# An antibody against an arginine-rich thioredoxin surface

The antibody Fv studied here covers a stretch of helix and neighbouring loops on a thioredoxin family protein from Actinomycetota. This surface is rich in arginine, with a hydrophobic patch around a tryptophan.

Target: MKAAQESVRAQVAKRSGKPALIFVGRKRSGPSRRMESLVAWVKVTQKKSLRVVDVDADTNPALVQKLGISMVPALVLVKNRRVLGRLEGRATGRQIDDLIRPHL

Starting design: VH: QVQLQQSGPELVKPGASVKISCKASGYRFIRYEINWVKQRPGQGLEWIGRILPFNGKTNYSEKFKGKATLTADKSSSTAYMHLSSLTSVDSAVYFCARGGDFYDNEDIFDYWGQGTSVTVSS VL: DILLTQSPAILSVSPGERVSLSCRASQSVDNYLHWYQQRTNGSPRPLIKYATQSMSGIPSRFSGSGSGTDFTLNINSVESEDIADYFCQQTYDEDVTFGAGTKLELK

Here is the predicted structure of the unmutated complex.
Amino acid sequence: MKAAQESVRAQVAKRSGKPALIFVGRKRSGPSRRMESLVAWVKVTQKKSLRVVDVDADTNPALVQKLGISMVPALVLVKNRRVLGRLEGRATGRQIDDLIRPHL
Amino acid sequence: QVQLQQSGPELVKPGASVKISCKASGYRFIRYEINWVKQRPGQGLEWIGRILPFNGKTNYSEKFKGKATLTADKSSSTAYMHLSSLTSVDSAVYFCARGGDFYDNEDIFDYWGQGTSVTVSS
Amino acid sequence: DILLTQSPAILSVSPGERVSLSCRASQSVDNYLHWYQQRTNGSPRPLIKYATQSMSGIPSRFSGSGSGTDFTLNINSVESEDIADYFCQQTYDEDVTFGAGTKLELK
């Protein structure tokens, strides 16, 4: 049996001892691109405590609907299939820190 | 004080390559993107691309893919742009510019180098 | 790419006059529109970020307005040191673009 590449949906649903920060963006969007850099920074600085999952809104519309996202870019914090919080629109590093710290 | 100090003028022949340096000081180098911008005499500004020094990620304008290569050296706080296969249309002043602090969600190019003149003599 | 059209290309004014420089985007850039000043043989200097927000240290005579596709840089009393080229820039798209500029000159 060939090993299959884990889907974005499976990554989001994965049970873990760490919360997952789900970043929903769109290609060729400046607002999403700037958030990519900030999320990459968060991923490196919180590697021991946080999973980061990247979701393309245009190729994953069903997942975006299930997460209840109304605008892109967006962040959704999830643990054990439960949403712990979200930020819709461009966010600052301070706003992301406020979202994630209570759950680390 | 934030400062971007670029390498000096280049006079080169067609077909040559050039590597322009941009040495940053006065801020946390890995925290900010470095953008590169071209300006021909009497012309507007053309964005070439950007690099994020903490992980080396780059983005290029389609027009400059294959022409420009961006790198950064974290240990010396220096960004570089390599321009290959130079022709007369590459004669210009080239600027490096710091993107705003991405932690504060800033996009403006807040500090600029002094510019590096590249002249391709035919 | 998002095209930024600046008008006029050249603006001749007397000291103390109020001037308005236009930047029009080919599609909405929300408020991701920034203004720069470039004096002869100088590097660009940021003036206004996000259409309306003045950069630190910029004289109060400079102000920006607009959103979406139509943007304006105002100088409410031109001084001799304001002689320069003025560029708008959009950062809405992944690929950054600049307008062609407005040259401000006295007389």
């Amino acid at each position: 049996m060939k090993a299959a590449q884990e889907s974005v949906r499976a990554q989001v649903a994965k049970r873990s001892g760490k919360p997952a920060l789900i970043f929903v963006g769109r290609k060729r969007s400046g607002p999403s691109r700037r958030m990519e850099s900030l999320v990459a920074w968060v991923k490196v600085t919180q590697k021991k405590s946080l999973r980061v999952v990247d979701v393309d809104a245009d190729t994953n519309p069903a997942l975006v609907q299930k997460l209840g996202i109304s605008m892109v870019p967006a962040l959704v914090l999830v643990k054990n299939r439960r949403v712990l919080g979200r930020l819709e629109g461009r966010a600052t590093g301070r706003q992301i820190d406020d979202l994630i710290r209570p759950h680390l | 004080q934030v400062q971007l100090q670029q390498s000096g003028p280049e006079l080169v022949k067609p077909g040559a390559s050039v590597k322009i340096s941009c040495k940053a000081s006065g801020y946390r180098f890995i925290r900010y993107e470095i953008n590169w911008v071209k300006q021909r005499p009497g012309q507007g500004l053309e964005w070439i691309g950007r690099i994020l020094p903490f992980n080396g990620k780059t983005n290029y304008s389609e027009k400059f893919k294959g022409k420009a290569t961006l790198t950064a050296d974290k240990s010396s706080s220096t960004a570089y742009m390599h321009l290959s296969s130079l022709t007369s249309v590459d004669s210009a002043v080239y600027f490096c510019a710091r993107g705003g602090d991405f932690y504060d969600n800033e996009d403006i190019f807040d500090y600029w180098g002094q510019g590096t003149s590249v002249t391709v003599s035919s | 790419d998002i095209l930024l059209t600046q008008s006029p290309a050249i603006l001749s004014v007397s000291p103390g006059e109020r001037v308005s420089l236009s930047c029009r985007a080919s599609q909405s850039v929300d408020n991701y529109l920034h203004w720069y000043q470039q004096r002869t043989n100088g590097s660009p200097r940021p003036l206004i970020k996000y259409a309306t927000q003045s950069m630190s240290g910029i004289p109060s005579r400079f102000s920006g307005s607009g959103s979406g596709t139509d943007f304006t840089l105002n100088i409410n009393s031109v001084e001799s040191e304001d002689i320069a080229d003025y560029f708008c820039q959009q950062t809405y798209d992944e690929d950054v673009t600049f307008g062609a500029g407005t040259k401000l000159e006295l007389k």

H: and L: mark the antibody's heavy and light chains, each numbered sequentially; unprefixed residues belong to the target. All structures are computed, and each mutation's effect is inferred from them rather than measured. Every step modifies the current lead, initially the starting design.

## Step 1

Problem: How does the H:Y103D variant compare with the starting design?

Solution: It is predicted to bind more tightly and becomes the current lead. In CDR-H3, H:Asp103 keeps the backbone hydrogen bond to Gly93 but gives up tyrosine's packing on Gly93 and Arg94 and its hydrogen bond to Asp97. Elsewhere, H:Gly100 gains a backbone hydrogen bond to Arg34 and L:Tyr50 meets Arg90, while H:Asp107 loses its Arg90 salt bridge. The benefit may come from the loop resettling.

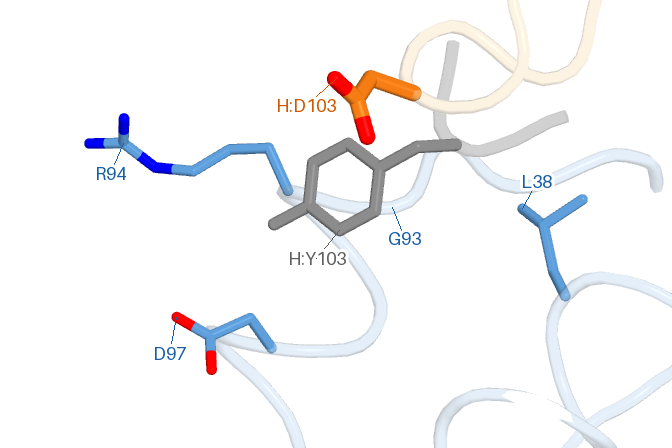
H:Y103D near Gly93, Arg94 and Asp97, with the old side chain gray, the new one orange and target residues blue. Only one of the repeated predictions is pictured each time, with dashes for its possible hydrogen bonds; the description keeps to bonds found in a majority of the models.

## Step 2

Problem: Does L:D93Y cost any binding?

Solution: No, predicted binding holds, and the lead is unchanged. Tyrosine in CDR-L3 only grazes Arg28, and the salt bridges from L:Asp93 and L:Asp95 to that arginine vanish. They appear dispensable, or perhaps new packing of L:Tyr92 on Pro31 compensates.

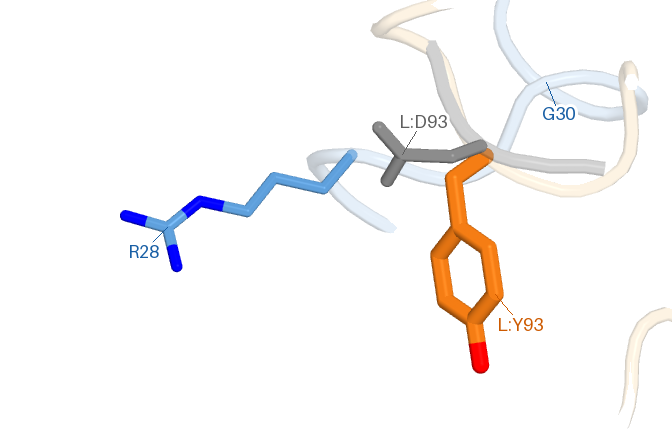
L:D93Y near Arg28 and Gly30.

## Step 3

Problem: True or false: H:R31Y + L:Y50V binds less well than the current lead.

Solution: True, predicted binding falls sharply. In the lead, H:Arg31 lies against Trp41 and L:Tyr50 against Arg90, both pairing arginine with an aromatic ring. The variant cannot be placed reliably, and this step cannot apportion the blame.

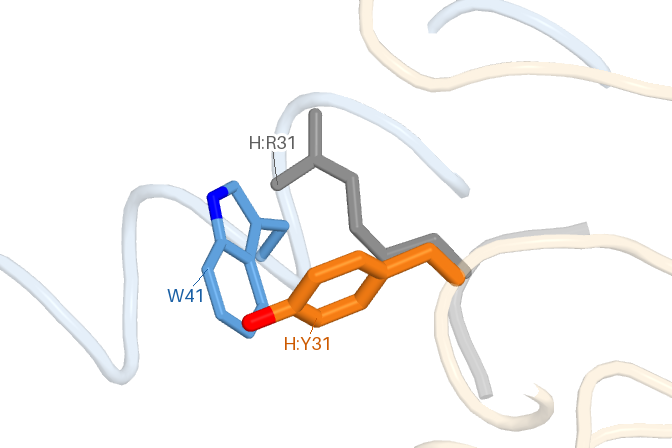
H:R31Y near Trp41.

## Step 4

Problem: Does the H:F102I variant lose affinity?

Solution: No, computed affinity is preserved, and the lead stays. H:Phe102 contacts Ser37, Leu38 and Trp41, whereas isoleucine retains only Leu38. A smaller hydrophobic side chain seems sufficient.

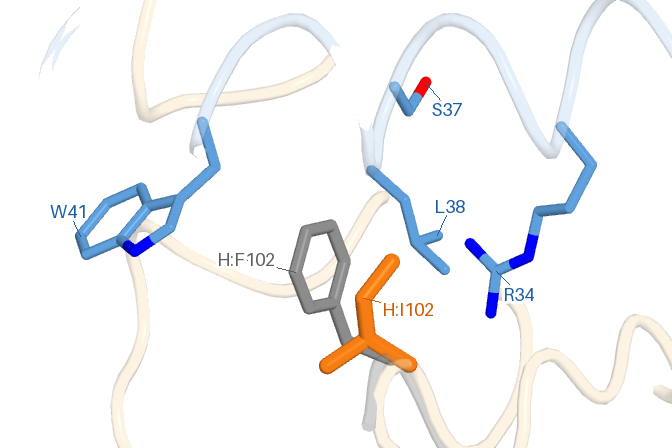
H:F102I near Ser37, Leu38 and Trp41.

## Step 5

Problem: Is H:G99L + H:F102I worth synthesizing for tighter binding?

Solution: Likely yes: predicted binding improves, and both mutations enter the current lead. H:Gly99 offers Arg34 a backbone hydrogen bond; leucine instead packs against it. H:Ile102 touches Leu38 and Trp41, and L:Tyr50 gains a hydrogen bond to Arg90. Since H:F102I alone is neutral, leucine probably drives the gain, possibly with isoleucine's help.

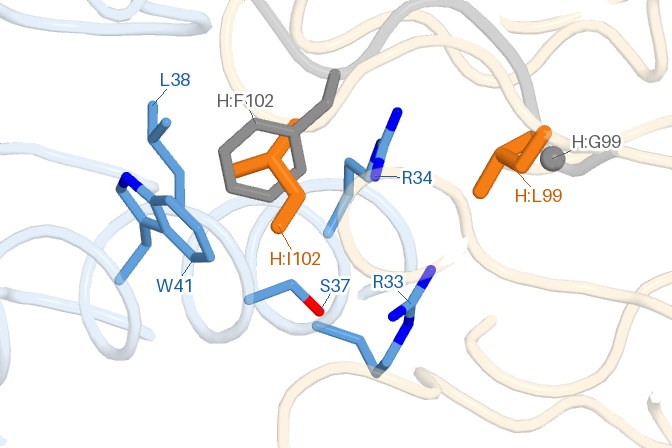
H:G99L + H:F102I near Arg34, Leu38 and Trp41.

## Step 6

Problem: Is H:R50Y + L:D93N predicted to bind more strongly?

Solution: No, it is predicted to bind more weakly. H:Tyr50 replaces a like-charge encounter with Arg33 by a hydrogen bond, while L:Asn93 forfeits the Arg28 salt bridge. Arg34 gains H:Asp107 but loses its bonds to H:Glu33, H:Gly100 and H:Asp101. That disruption may explain the drop, though neither mutation is isolated.

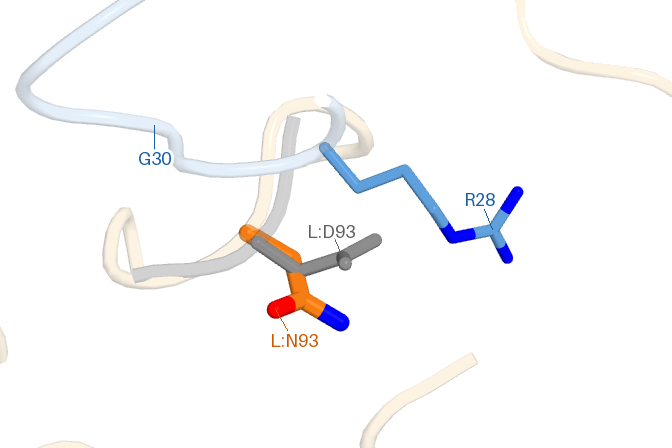
L:D93N near Arg28 and Gly30.

## Step 7

Problem: How does H:R28G + H:L99F compare with the current lead?

Solution: Modelled binding is weaker. Glycine removes H:Arg28's faint contact with Trp41. H:Phe99 still packs on Arg34, but H:Asp101 releases that arginine, and L:Tyr32 and L:Tyr50 stop packing on Arg90, despite new salt bridges from H:Asp107. The ring may be too bulky, or the glycine may be responsible.

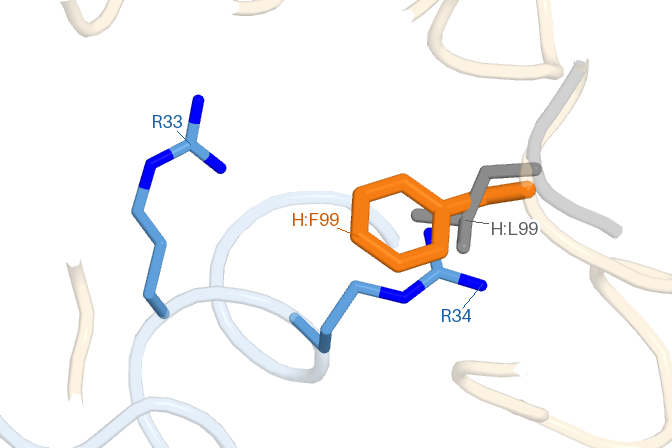
H:L99F near Arg33 and Arg34.

## Step 8

Problem: Does H:N105F cost any binding?

Solution: Yes, the predicted loss is large. H:Asn105 hydrogen-bonds through its backbone to Arg90 and through its side chain to the Ala91 backbone. Phenylalanine trades these bonds for broad packing, from Arg34 and Leu38 to Thr92, while H:Glu33 and H:Asp101 lose their hold on Arg34. Extra contact apparently cannot replace a precise polar fit.

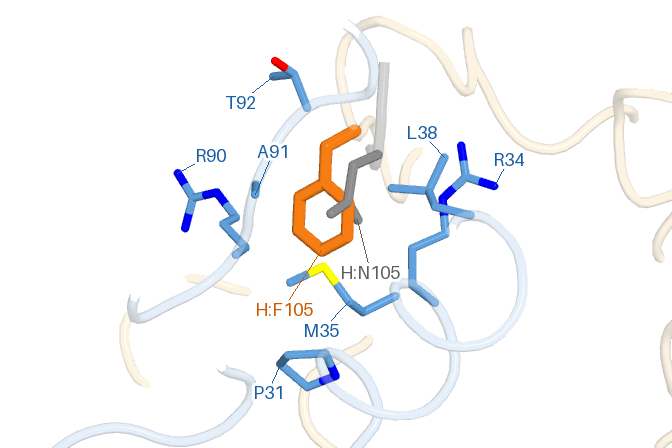
H:N105F near Arg34, Leu38, Arg90, Ala91 and Thr92.

## Step 9

Problem: True or false: L:Y50R binds less well than the current lead.

Solution: True, and by a wide predicted margin. L:Tyr50, in CDR-L2, both packs on Arg90 and hydrogen-bonds to it. Arginine keeps the packing but loses the bond and brings positive charges together, a likely source of repulsion.

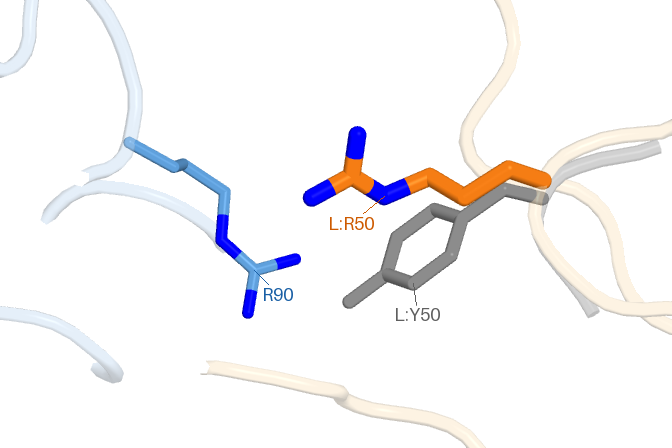
L:Y50R near Arg90.

## Step 10

Problem: Does the H:N105S variant lose affinity?

Solution: Yes, computed affinity drops. Asparagine's bonds to Arg90 and Ala91 disappear, and serine makes no lasting contact. Although polar, it is probably too short.

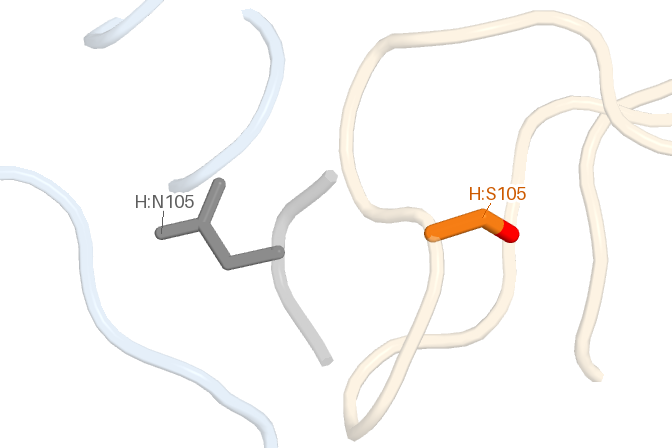
H:N105S, with the old binder laid onto the new pose and no target residue close enough to draw.

## Step 11

Problem: Is H:R31V worth synthesizing for tighter binding?

Solution: No, it is expected to bind far worse. With valine replacing the CDR-H1 arginine that rests on Trp41, no reliable pose emerges. Together with step 3, this suggests that the indole ring favors arginine's long, positively charged side chain.

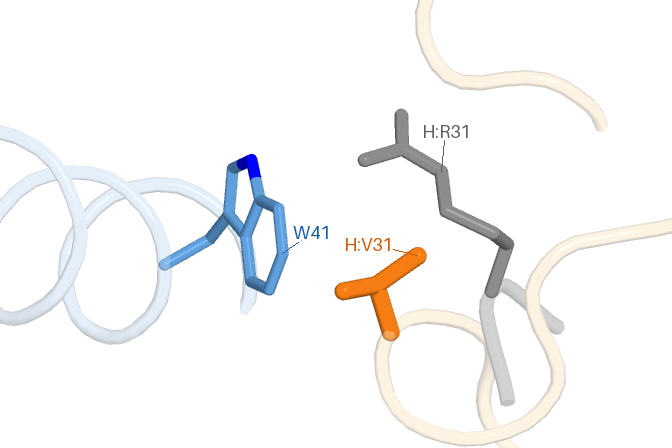
H:R31V near Trp41.

## Step 12

Problem: Is H:L99K predicted to bind more strongly?

Solution: No, it is predicted to be much weaker. Leucine's packing on Arg34 goes, and lysine finds no stable partner. H:Gly100 and H:Asp101 release Arg34, which pairs with H:Asp107, and H:Glu33 loses Arg33. A positive charge probably sits badly beside these arginines.

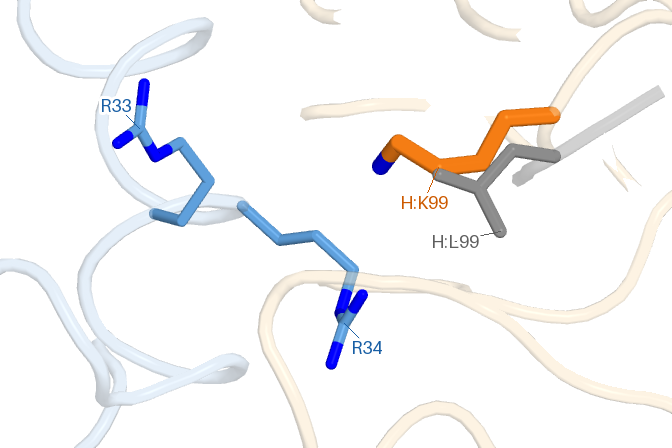
H:L99K near Arg33 and Arg34.

## Step 13

Problem: How does H:N105E compare with the current lead?

Solution: Modelled binding is far weaker. Glutamate merely rests on Thr92, abandoning the bonds to Arg90 and Ala91, although H:Asp107 gains an Arg34 salt bridge. All three replacements lose those bonds, suggesting that asparagine's length and amide group suit this site.

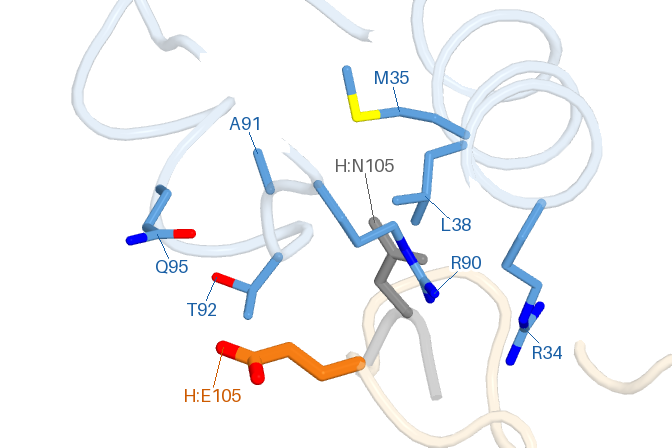
H:N105E near Arg90, Ala91 and Thr92.

## Step 14

Problem: Does H:D104K cost any binding?

Solution: No, predicted binding is about the same, and the lead stays. Aspartate just brushes Thr92, and lysine just brushes Thr92 and Arg90. Although H:Asp101 loses its Arg34 bond, the charge reversal is tolerated, presumably because this side chain is peripheral.

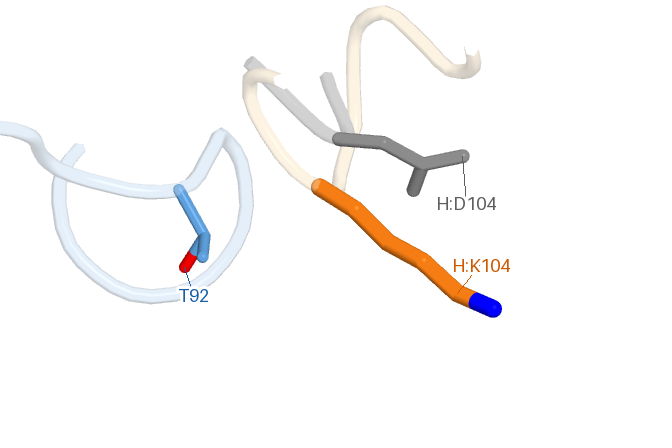
H:D104K near Thr92.

## Step 15

Problem: True or false: H:E106N binds less well than the current lead.

Solution: True, predicted binding drops steeply. Asparagine keeps glutamate's backbone bond to Arg34, so direct contacts do not explain this. However, H:Glu33 and H:Asp101 release Arg34 and H:Asp103 loses its Gly93 bond, even as H:Asp107 gains salt bridges. Glutamate may help organize the loop.

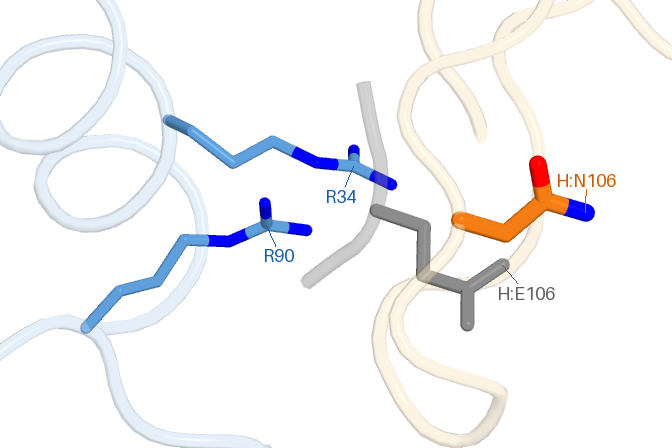
H:E106N near Arg34 and Arg90.

## Step 16

Problem: Does the H:L52F variant lose affinity?

Solution: No, it gains predicted affinity and becomes the current lead. Both side chains pack on Ser37 from CDR-H2. The larger ring may cover the helix better, but no new contact accounts for the gain.

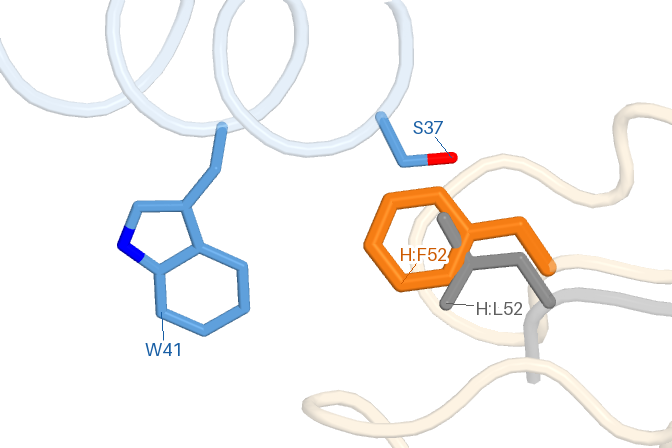
H:L52F near Ser37 and Trp41.

## What the target wants

The best design carries H:L52F + H:G99L + H:F102I + H:Y103D. It has a confidently modelled interface and is predicted to bind far better than the start.

Final design: VH: QVQLQQSGPELVKPGASVKISCKASGYRFIRYEINWVKQRPGQGLEWIGRIFPFNGKTNYSEKFKGKATLTADKSSSTAYMHLSSLTSVDSAVYFCARLGDIDDNEDIFDYWGQGTSVTVSS VL: DILLTQSPAILSVSPGERVSLSCRASQSVDNYLHWYQQRTNGSPRPLIKYATQSMSGIPSRFSGSGSGTDFTLNINSVESEDIADYFCQQTYDEDVTFGAGTKLELK

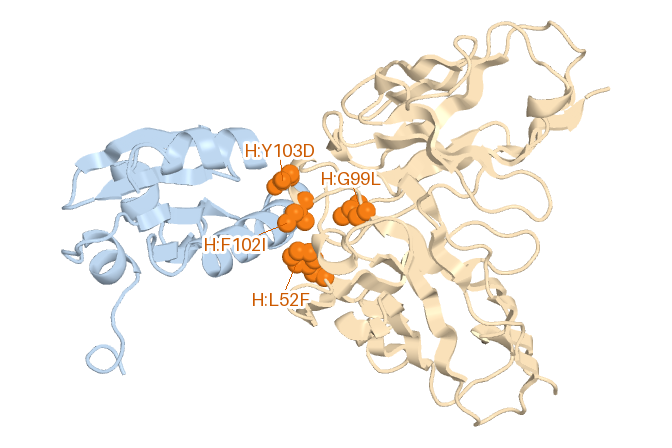
The final complex, with the target pale blue, the binder pale orange and side chains that differ from the start as orange spheres.

Along the helix, the predictions favor H:Arg31 against Trp41, phenylalanine at H:52 over Ser37, and a hydrophobic residue at H:102 on Leu38. Around Arg34 they favor leucine at H:99 and glutamate at H:106, within a network that includes H:Glu33 and the CDR-H3 backbone. Across Arg90 to Gly93 they favor L:Tyr50, H:Asn105 and aspartate at H:103. H:104 and L:93 appear more forgiving.

The predictions argue against positive charge at H:99 or L:50, against replacing H:Arg31 or H:Asn105, and against removing the acid at H:106. Even on this arginine-rich surface, new salt bridges do not appear to make up for lost packing and well-placed hydrogen bonds.